Designing a nanobody against a GNAT family acetyltransferase

The starting design is a nanobody (VHH) that lies against strands and loops of its target, a GNAT family acetyltransferase from Rhodocyclales, possibly one domain of a larger protein.

Target: MSDLRLLLASTDAEHCFAQELTKQNMEQLSKRHWGEWRSDVLSAHYPAWINFLISEGSEPIGYVGVEQKGEALSLHNLQIQDKYRNHGIGEWALREIAHQFPSCKSIEGSVFKDNRAVSFFKRQGFDVIGEDEHCLTIQKRT

Starting design: QVQLVESGGGLVQAGGSLRLSCAASGSITDIGLMGWYRQAPGKQRELVAAITYNGYTSYADSVKGRFTLSRDNAKNTVYLQMNSLKPEDTAVYYCNVKEGGSYWGQGTQVTVSS

Modelled complex:
């Protein structure tokens, strides 16, 4: 894990990797909460985001999608391939993203209430600042 | 609102060079991503190059090795150095900025004659 990099996604293959990994990780949660998975909604929003691959050497192993809204950085996706989870990559990615956007004072996101990532975000210093029927709104000041 | 001022387009012979610039102004702080797209007649707009605040770059395969993107964060300005220009580079080039949304310039024509 010593050769981690954030790389801007640019090719069709890289965009496909990001969106397919998101589907792999989120499809069952989305079906449980909303009754469906909507690839078309992801594809419609994806181009407006700043999309990074997480690479180990030349191998893509994860994806981070963000949107800068003034002083807040919206974290739309933090997705890591299953076999690379629990190796500190998520923590590393959050630090790198904060470094890339130094004028942002917070990172904000929305996470399904039963997503196992909730405990990860709390350990990373995110607070729950809101909720609806399905999701928590989380924020970390940076 | 973000305002974009593009410059540097024009007519050039094949093998020549041009330098495009795009300055962003308005209600902005750090601009997370700046870049260039292009659109030739009858074709879809395509990414040419993009650069993050800290200098991470991405280039379309068709321009790698010939085009270089850089930015001056103090001026919120991005520069595209286009070398070894080919007739197929002829297009309207659009500046794009992502800052709480996606903002586009008016476009600048680049024409490469054979």
């Amino acid at each position: 894990m010593s050769d981690l990099r954030l790389l801007l996604a640019s090719t069709d293959a890289e965009h496909c990797f990001a969106q397919e990994l998101t589907k792999q990780n989120m499809e069952q949660l989305s079906k449980r909460h909303w009754g469906e998975w909507r690839s078309d909604v992801l594809s419609a929003h994806y181009p407006a985001w700043i999309n990074f691959l997480i690479s180990e050497g030349s191998e893509p192993i994860g994806y981070v999608g963000v949107e800068q809204k003034g002083e807040a950085l919206s974290l739309h996706n933090l997705q890591i391939q299953d076999k690379y989870r629990n190796h500190g990559i998520g923590e590393w990615a959050l630090r790198e993203i904060a470094h890339q956007f130094p004028s942002c004072k917070s990172i904000e996101g929305s996470v399904f209430k039963d997503n196992r990532a909730v405990s990860f975000f709390k350990r990373q210093g995110f607070d729950v600042i809101g909720e609806d029927e399905h999701c928590l709104t989380i924020q970390k000041r940076t | 609102q973000v305002q974009l001022v593009e410059s540097g387009g024009g007519l050039v012979q094949a093998g020549g060079s041009l330098r495009l610039s795009c300055a962003a102004s308005g209600s902005i702080t750090d601009i997370g991503l700046m870049g260039w797209y292009r659109q030739a007649p009858g074709k879809q707009r395509e990414l040419v190059a993009a650069i993050t605040y800290n200098g991470y770059t991405s280039y379309a395969d068709s321009v790698k090795g010939r085009f270089t993107l850089s930015r001056d964060n103090a001026k919120n300005t991005v520069y595209l150095q286009m070398n070894s220009l080919k007739p197929e580079d002829t297009a309207v080039y659009y500046c794009n900025v992502k800052e709480g949304g996606s903002y586009w310039g008016q476009g600048t024509q680049v024409t490469v004659s054979s």

Numbering runs sequentially along each chain and follows no antibody scheme. The backbones of binder Asp30 and Gly32 in CDR1 and Gly100 in CDR3 hydrogen-bond to target Gln68. Binder Leu33 rests against target Leu8 and Ile50, while CDR2 reaches across target Leu6, Leu8, Phe52, His99, Gln100 and Pro102.

However plausible they look, all structures and binding effects here are computed, not measured. Each candidate makes substitutions in the working design, the best so far, and is compared with it.

1. Does N54I/G101H leave the binder's affinity intact? Prediction: Yes, it is about the same. In CDR2, Asn54 hydrogen-bonds to target His99, whereas Ile54 packs against target His99 and Gln100. In CDR3, Gly101 grazes target Glu67, and His101 finds no lasting contact. Packing may compensate for the lost hydrogen bonding, but the substitutions could also mask each other. Neither is kept.

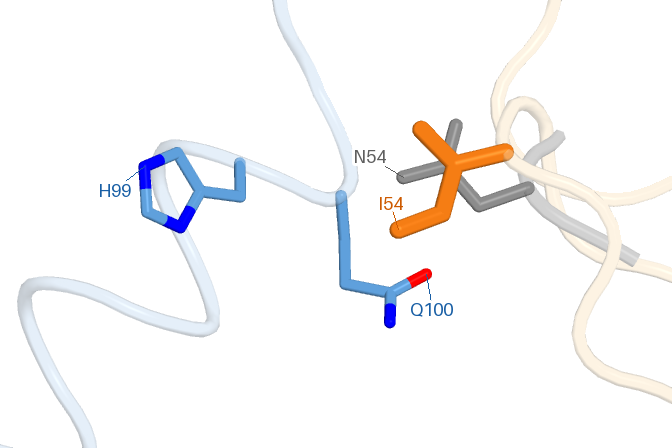
N54I beside target His99 and Gln100, with the old side chain gray, the new one orange and target residues blue. Dashes in these pictures mark polar contacts in a single prediction; only those that persist from model to model count as bonds in the text.

2. Does N54V improve binding to the target? Prediction: Yes. Valine also gives up the hydrogen bonding to target His99, and settles against target Gln100 and Pro102. A compact nonpolar side chain plausibly suits the proline ring and costs less to bury than an amide. N54V joins the working design.

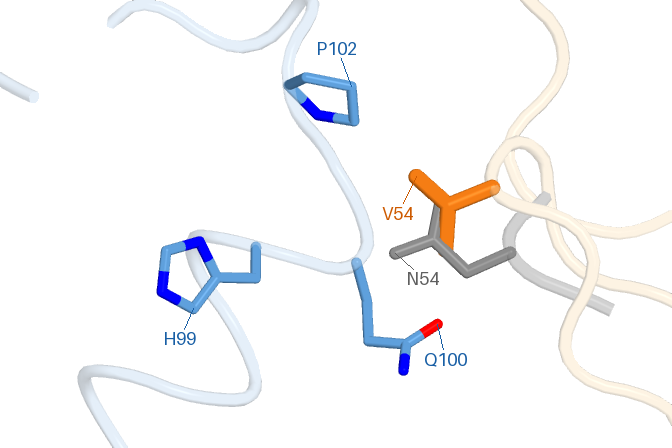
N54V with target His99, Gln100 and Pro102.

3. Would you expect S58A/E99Y to loosen the binder's hold? Prediction: No, it tightens it greatly. Ala58 in CDR2 keeps serine's contact with target Leu8, without a hydroxyl beside that greasy side chain. In CDR3, Tyr99 packs on target Gln68 as glutamate did, but drops a hydrogen bond to the target's Gly70 backbone. Binder Thr52 also gains packing against target Leu8 and Phe52. Either substitution could be responsible, and both are carried forward.

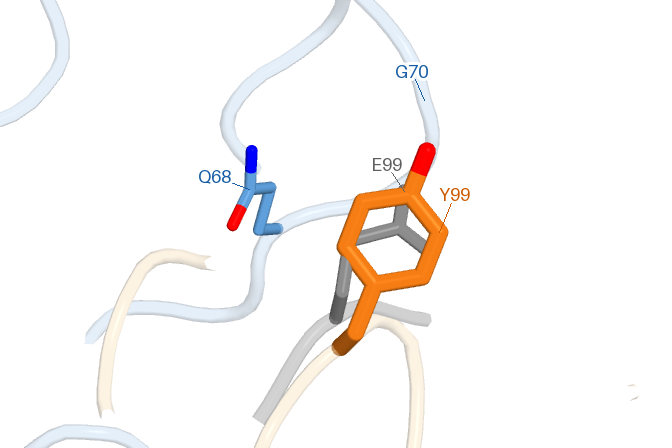
E99Y with target Gln68 and Gly70.

4. Is the G32Y candidate's binding stronger or weaker? Prediction: Weaker. Tyr32 retains glycine's backbone bond to target Gln68, packs against target Gln68, Leu73, Phe101 and Cys104, and hydrogen-bonds to the Cys104 backbone. However, binder Asp30 loses its packing on target Ser103, and binder Thr52 its packing on target Leu8 and Phe52. Accommodating the ring may shift the rest of the binder. Gly32 stays.

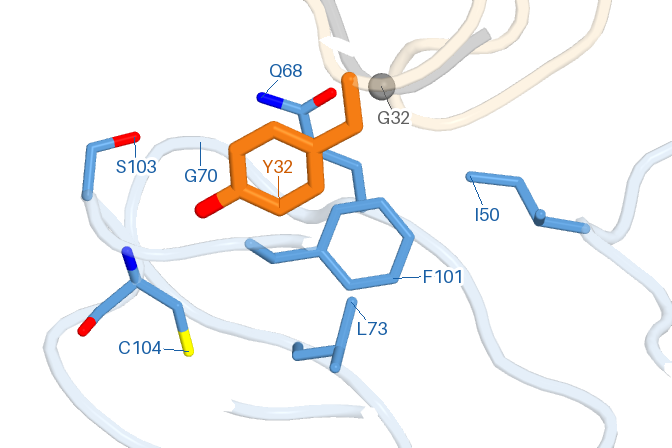
G32Y among target Gln68, Leu73, Phe101 and Cys104.

5. If D30N were the only change to the working design, would binding remain the same? Prediction: No, it would decrease. Asn30 still bonds to target Gln68 through its backbone and touches target Ser103, but lacks aspartate's hydrogen bond to that serine. Binder Thr52 also slips off target Leu8. A carboxylate is probably the better partner for the serine hydroxyl, and Asp30 is retained.

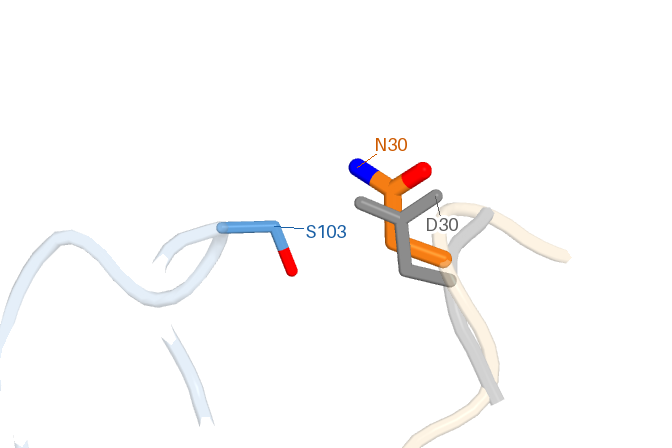
D30N next to target Ser103.

6. Does Y99S leave the binder's affinity intact? Prediction: No, it drops sharply. Tyrosine lies against target Gln68, which serine hardly reaches. Binder Tyr56 also leaves target Gln100 and picks up target Leu7 and Leu8. This single substitution suggests that the ring's broad surface matters at position 99, so tyrosine remains.

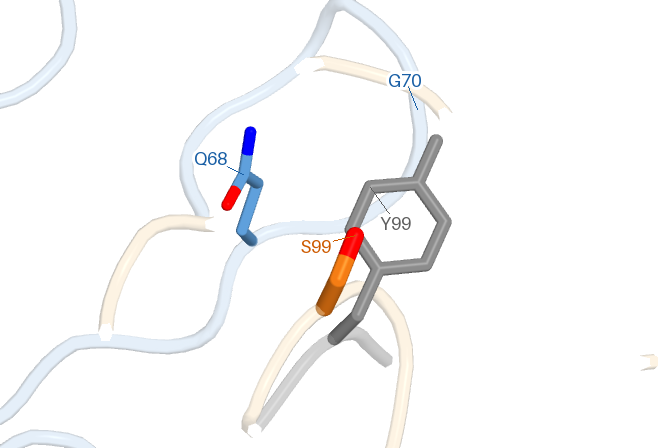
Y99S with target Gln68 and Gly70.

7. Does I31F improve binding to the target? Prediction: No, it makes binding worse. Both side chains only skim target Gln68 from CDR1. Elsewhere, binder Tyr56 and Tyr99 gain hydrogen bonds to the target backbone, but binder Thr52 loses target Leu8 and Phe52, and Tyr56 loses target Gln100. The effect seems indirect, perhaps through the loop's shape. The candidate is set aside.

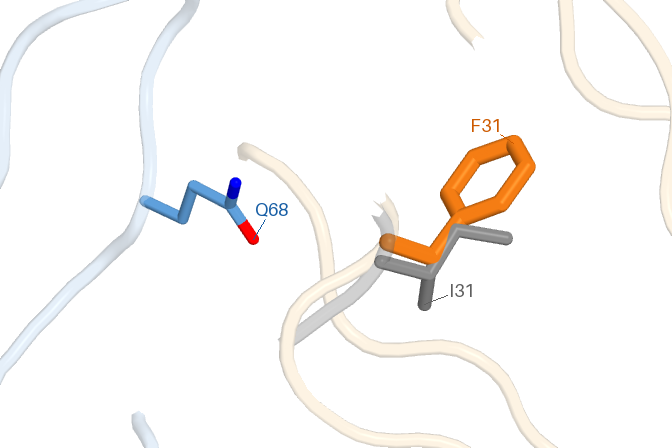
I31F near target Gln68.

8. Would you expect I31L to loosen the binder's hold? Prediction: Yes, it loosens. Leucine, like isoleucine, makes only glancing contact with target Gln68, and binder Tyr99 even adds packing on target Gly70. The contacts do not explain the decline. Isoleucine's branching near the backbone, which leucine and phenylalanine both lack, may support CDR1. Ile31 stays.

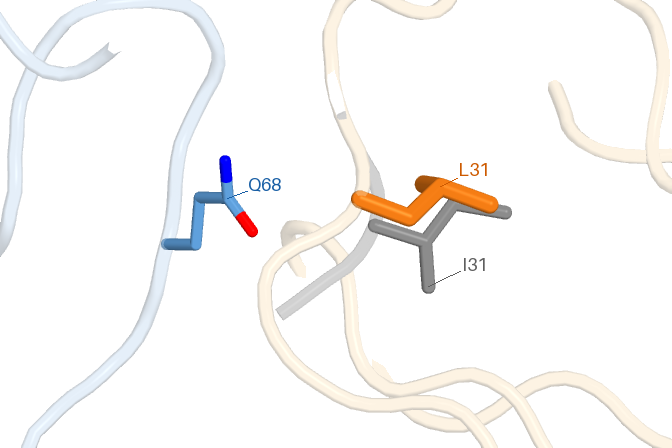
I31L near target Gln68.

9. Is the T52S/A58K candidate's binding stronger or weaker? Prediction: Weaker. Binder Ser52 keeps threonine's hydrogen bond to target Gln100 but not its packing on target Leu8 and Phe52. Lys58 touches Leu8 as alanine did, adding a hydrogen bond to its backbone and a salt bridge to target Glu14. Such polar contacts may not repay the cost of shedding water, though this pair alone cannot show which substitution hurts. Neither is adopted.

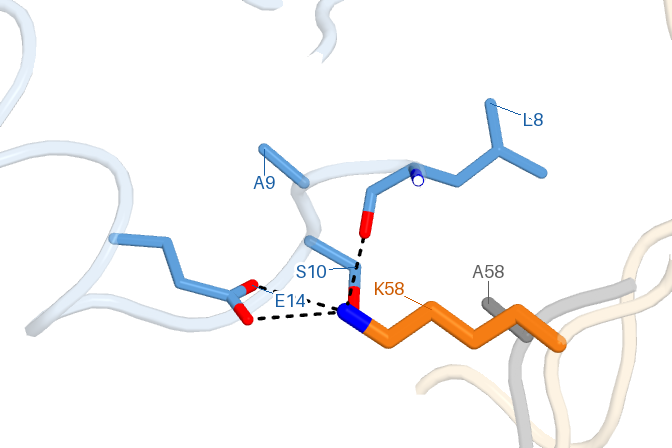
A58K with target Leu8, Ala9, Ser10 and Glu14.

10. If G32S/Y99E were the only difference from the working design, would binding remain the same? Prediction: No, it would decrease greatly. The candidate has no reliably modelled placement, so its contacts cannot be read. Both substitutions alter residues that engage target Gln68, Gly32 through its backbone and Tyr99 through packing. Their separate effects are unknown, and both are discarded.

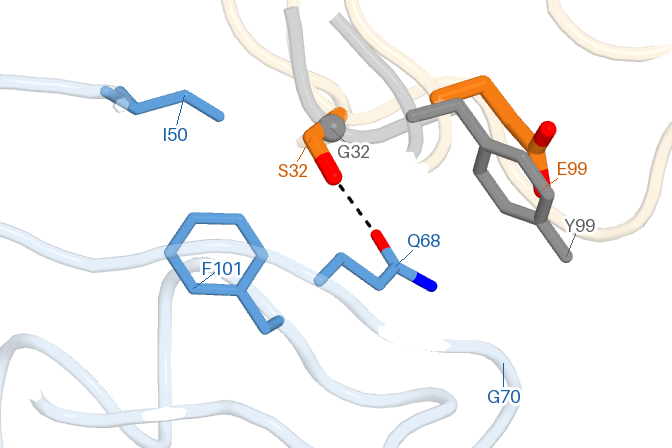
G32S/Y99E with target Ile50, Gln68, Gly70 and Phe101.

11. Does Y99H/G100D leave the binder's affinity intact? Prediction: No, it drops. Binder His99 still packs on target Gln68 and adds a hydrogen bond to it, while Asp100 preserves glycine's backbone pairing with that residue. Binder Lys98 gains contact with target Ala48. The contacts offer no clear cause, although a smaller ring or a new negative charge near target Glu67 could contribute. The working design is unchanged.

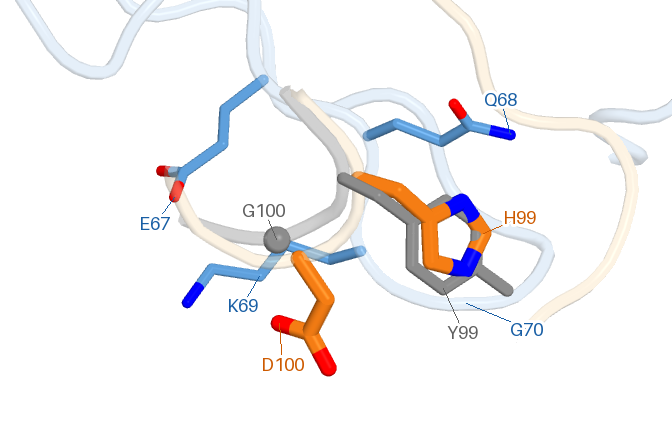
Y99H/G100D along target Glu67, Gln68, Lys69 and Gly70.

12. Does S102V improve binding to the target? Prediction: No, it is roughly neutral. Serine in CDR3 only brushes target Ala48, whereas valine packs against it. Binder Lys98 also reaches Ala48, and binder Tyr99 reaches target Gly70. This small patch may be too peripheral to matter, and Ser102 stays.

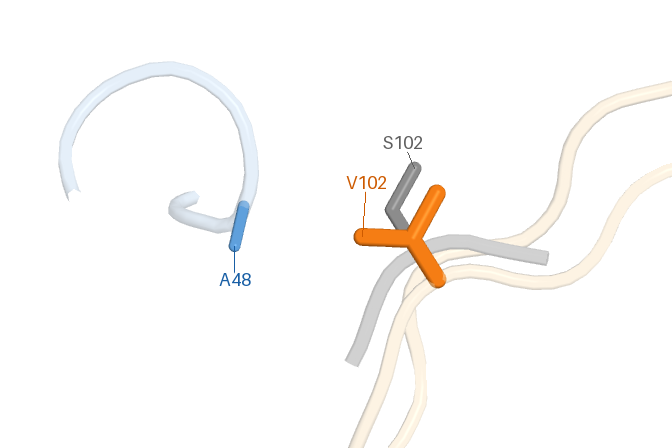
S102V beside target Ala48.

13. Would you expect Y56I to loosen the binder's hold? Prediction: No, it tightens it. Tyrosine in CDR2 lies against target Leu6 and Gln100, while isoleucine packs on target Leu8 instead. There it joins binder Leu33, Thr52 and Ala58, plausibly making a snugger nonpolar cluster around that strand residue. Y56I enters the working design.

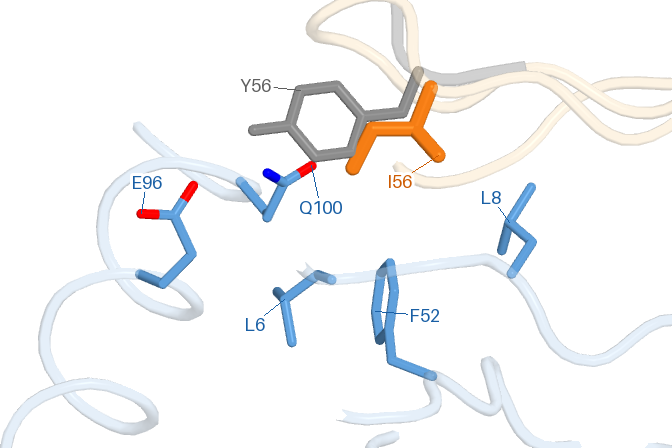
Y56I among target Leu6, Leu8, Phe52 and Gln100.

14. With T52S alone, is binding stronger or weaker? Prediction: Neither; it is about equal. Without threonine's methyl group, the residue stops packing on target Leu8 and Phe52 and instead hydrogen-bonds to target Gln100, apparently an even trade. This hints that Lys58 caused the decline in candidate 9, though that candidate still had Tyr56. Thr52 is retained.

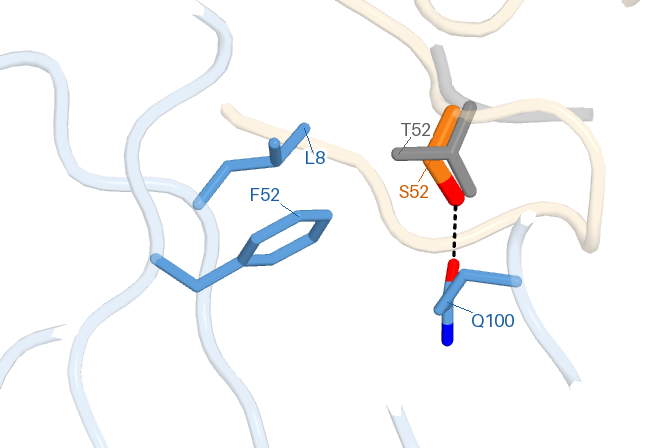
T52S with target Leu8, Phe52 and Gln100.

15. If T57A were the only change, would binding remain the same? Prediction: Yes, about the same. Threonine and alanine both scarcely meet target Leu8, so this CDR2 side chain probably contributes little to the interface. The substitution is not kept.

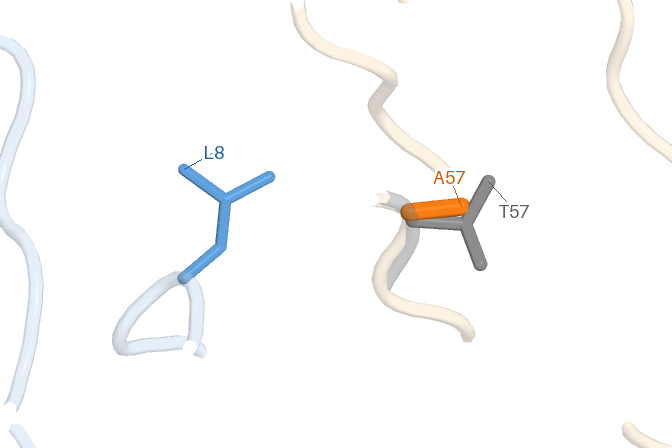
T57A near target Leu8.

The best design overall is candidate 13, carrying N54V/Y56I/S58A/E99Y. Its interface is modelled with confidence, and it is predicted to bind far better than the starting design.

Final design: QVQLVESGGGLVQAGGSLRLSCAASGSITDIGLMGWYRQAPGKQRELVAAITYVGITAYADSVKGRFTLSRDNAKNTVYLQMNSLKPEDTAVYYCNVKYGGSYWGQGTQVTVSS

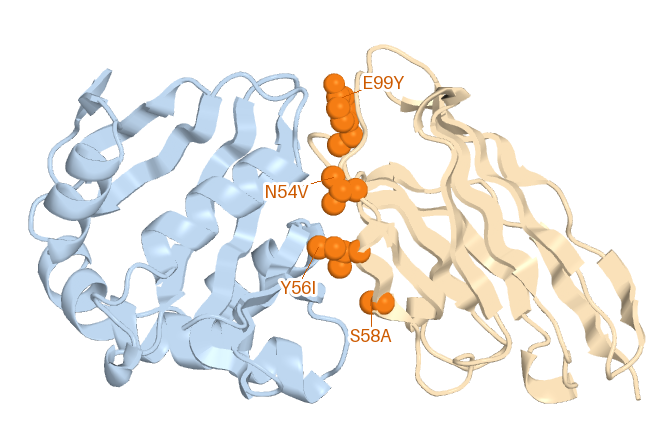
The final complex, with the target pale blue, the binder pale orange and side chains that differ from the start as orange spheres.

For this target, the predictions favor a binder that surrounds target Leu8 with compact, mostly nonpolar side chains: Leu33, Ile56 and Ala58, with threonine or serine at 52. They also favor valine at binder position 54, against target Gln100. Target Gln68 is the other anchor, held by the backbones of binder Asp30, Gly32 and Gly100 and covered by the ring of Tyr99. Aspartate at 30 additionally supplies a hydrogen bond to target Ser103.

The predictions argue against bulk at binder position 32, serine at 99, asparagine at 30, and leucine or phenylalanine in place of Ile31. Lysine at 58, serine at 32, histidine or glutamate at 99 and aspartate at 100 are suspect, though judged only in pairs. The substitutions tried at 57 and 102 make little difference, and added contacts alone do not ensure better predicted binding.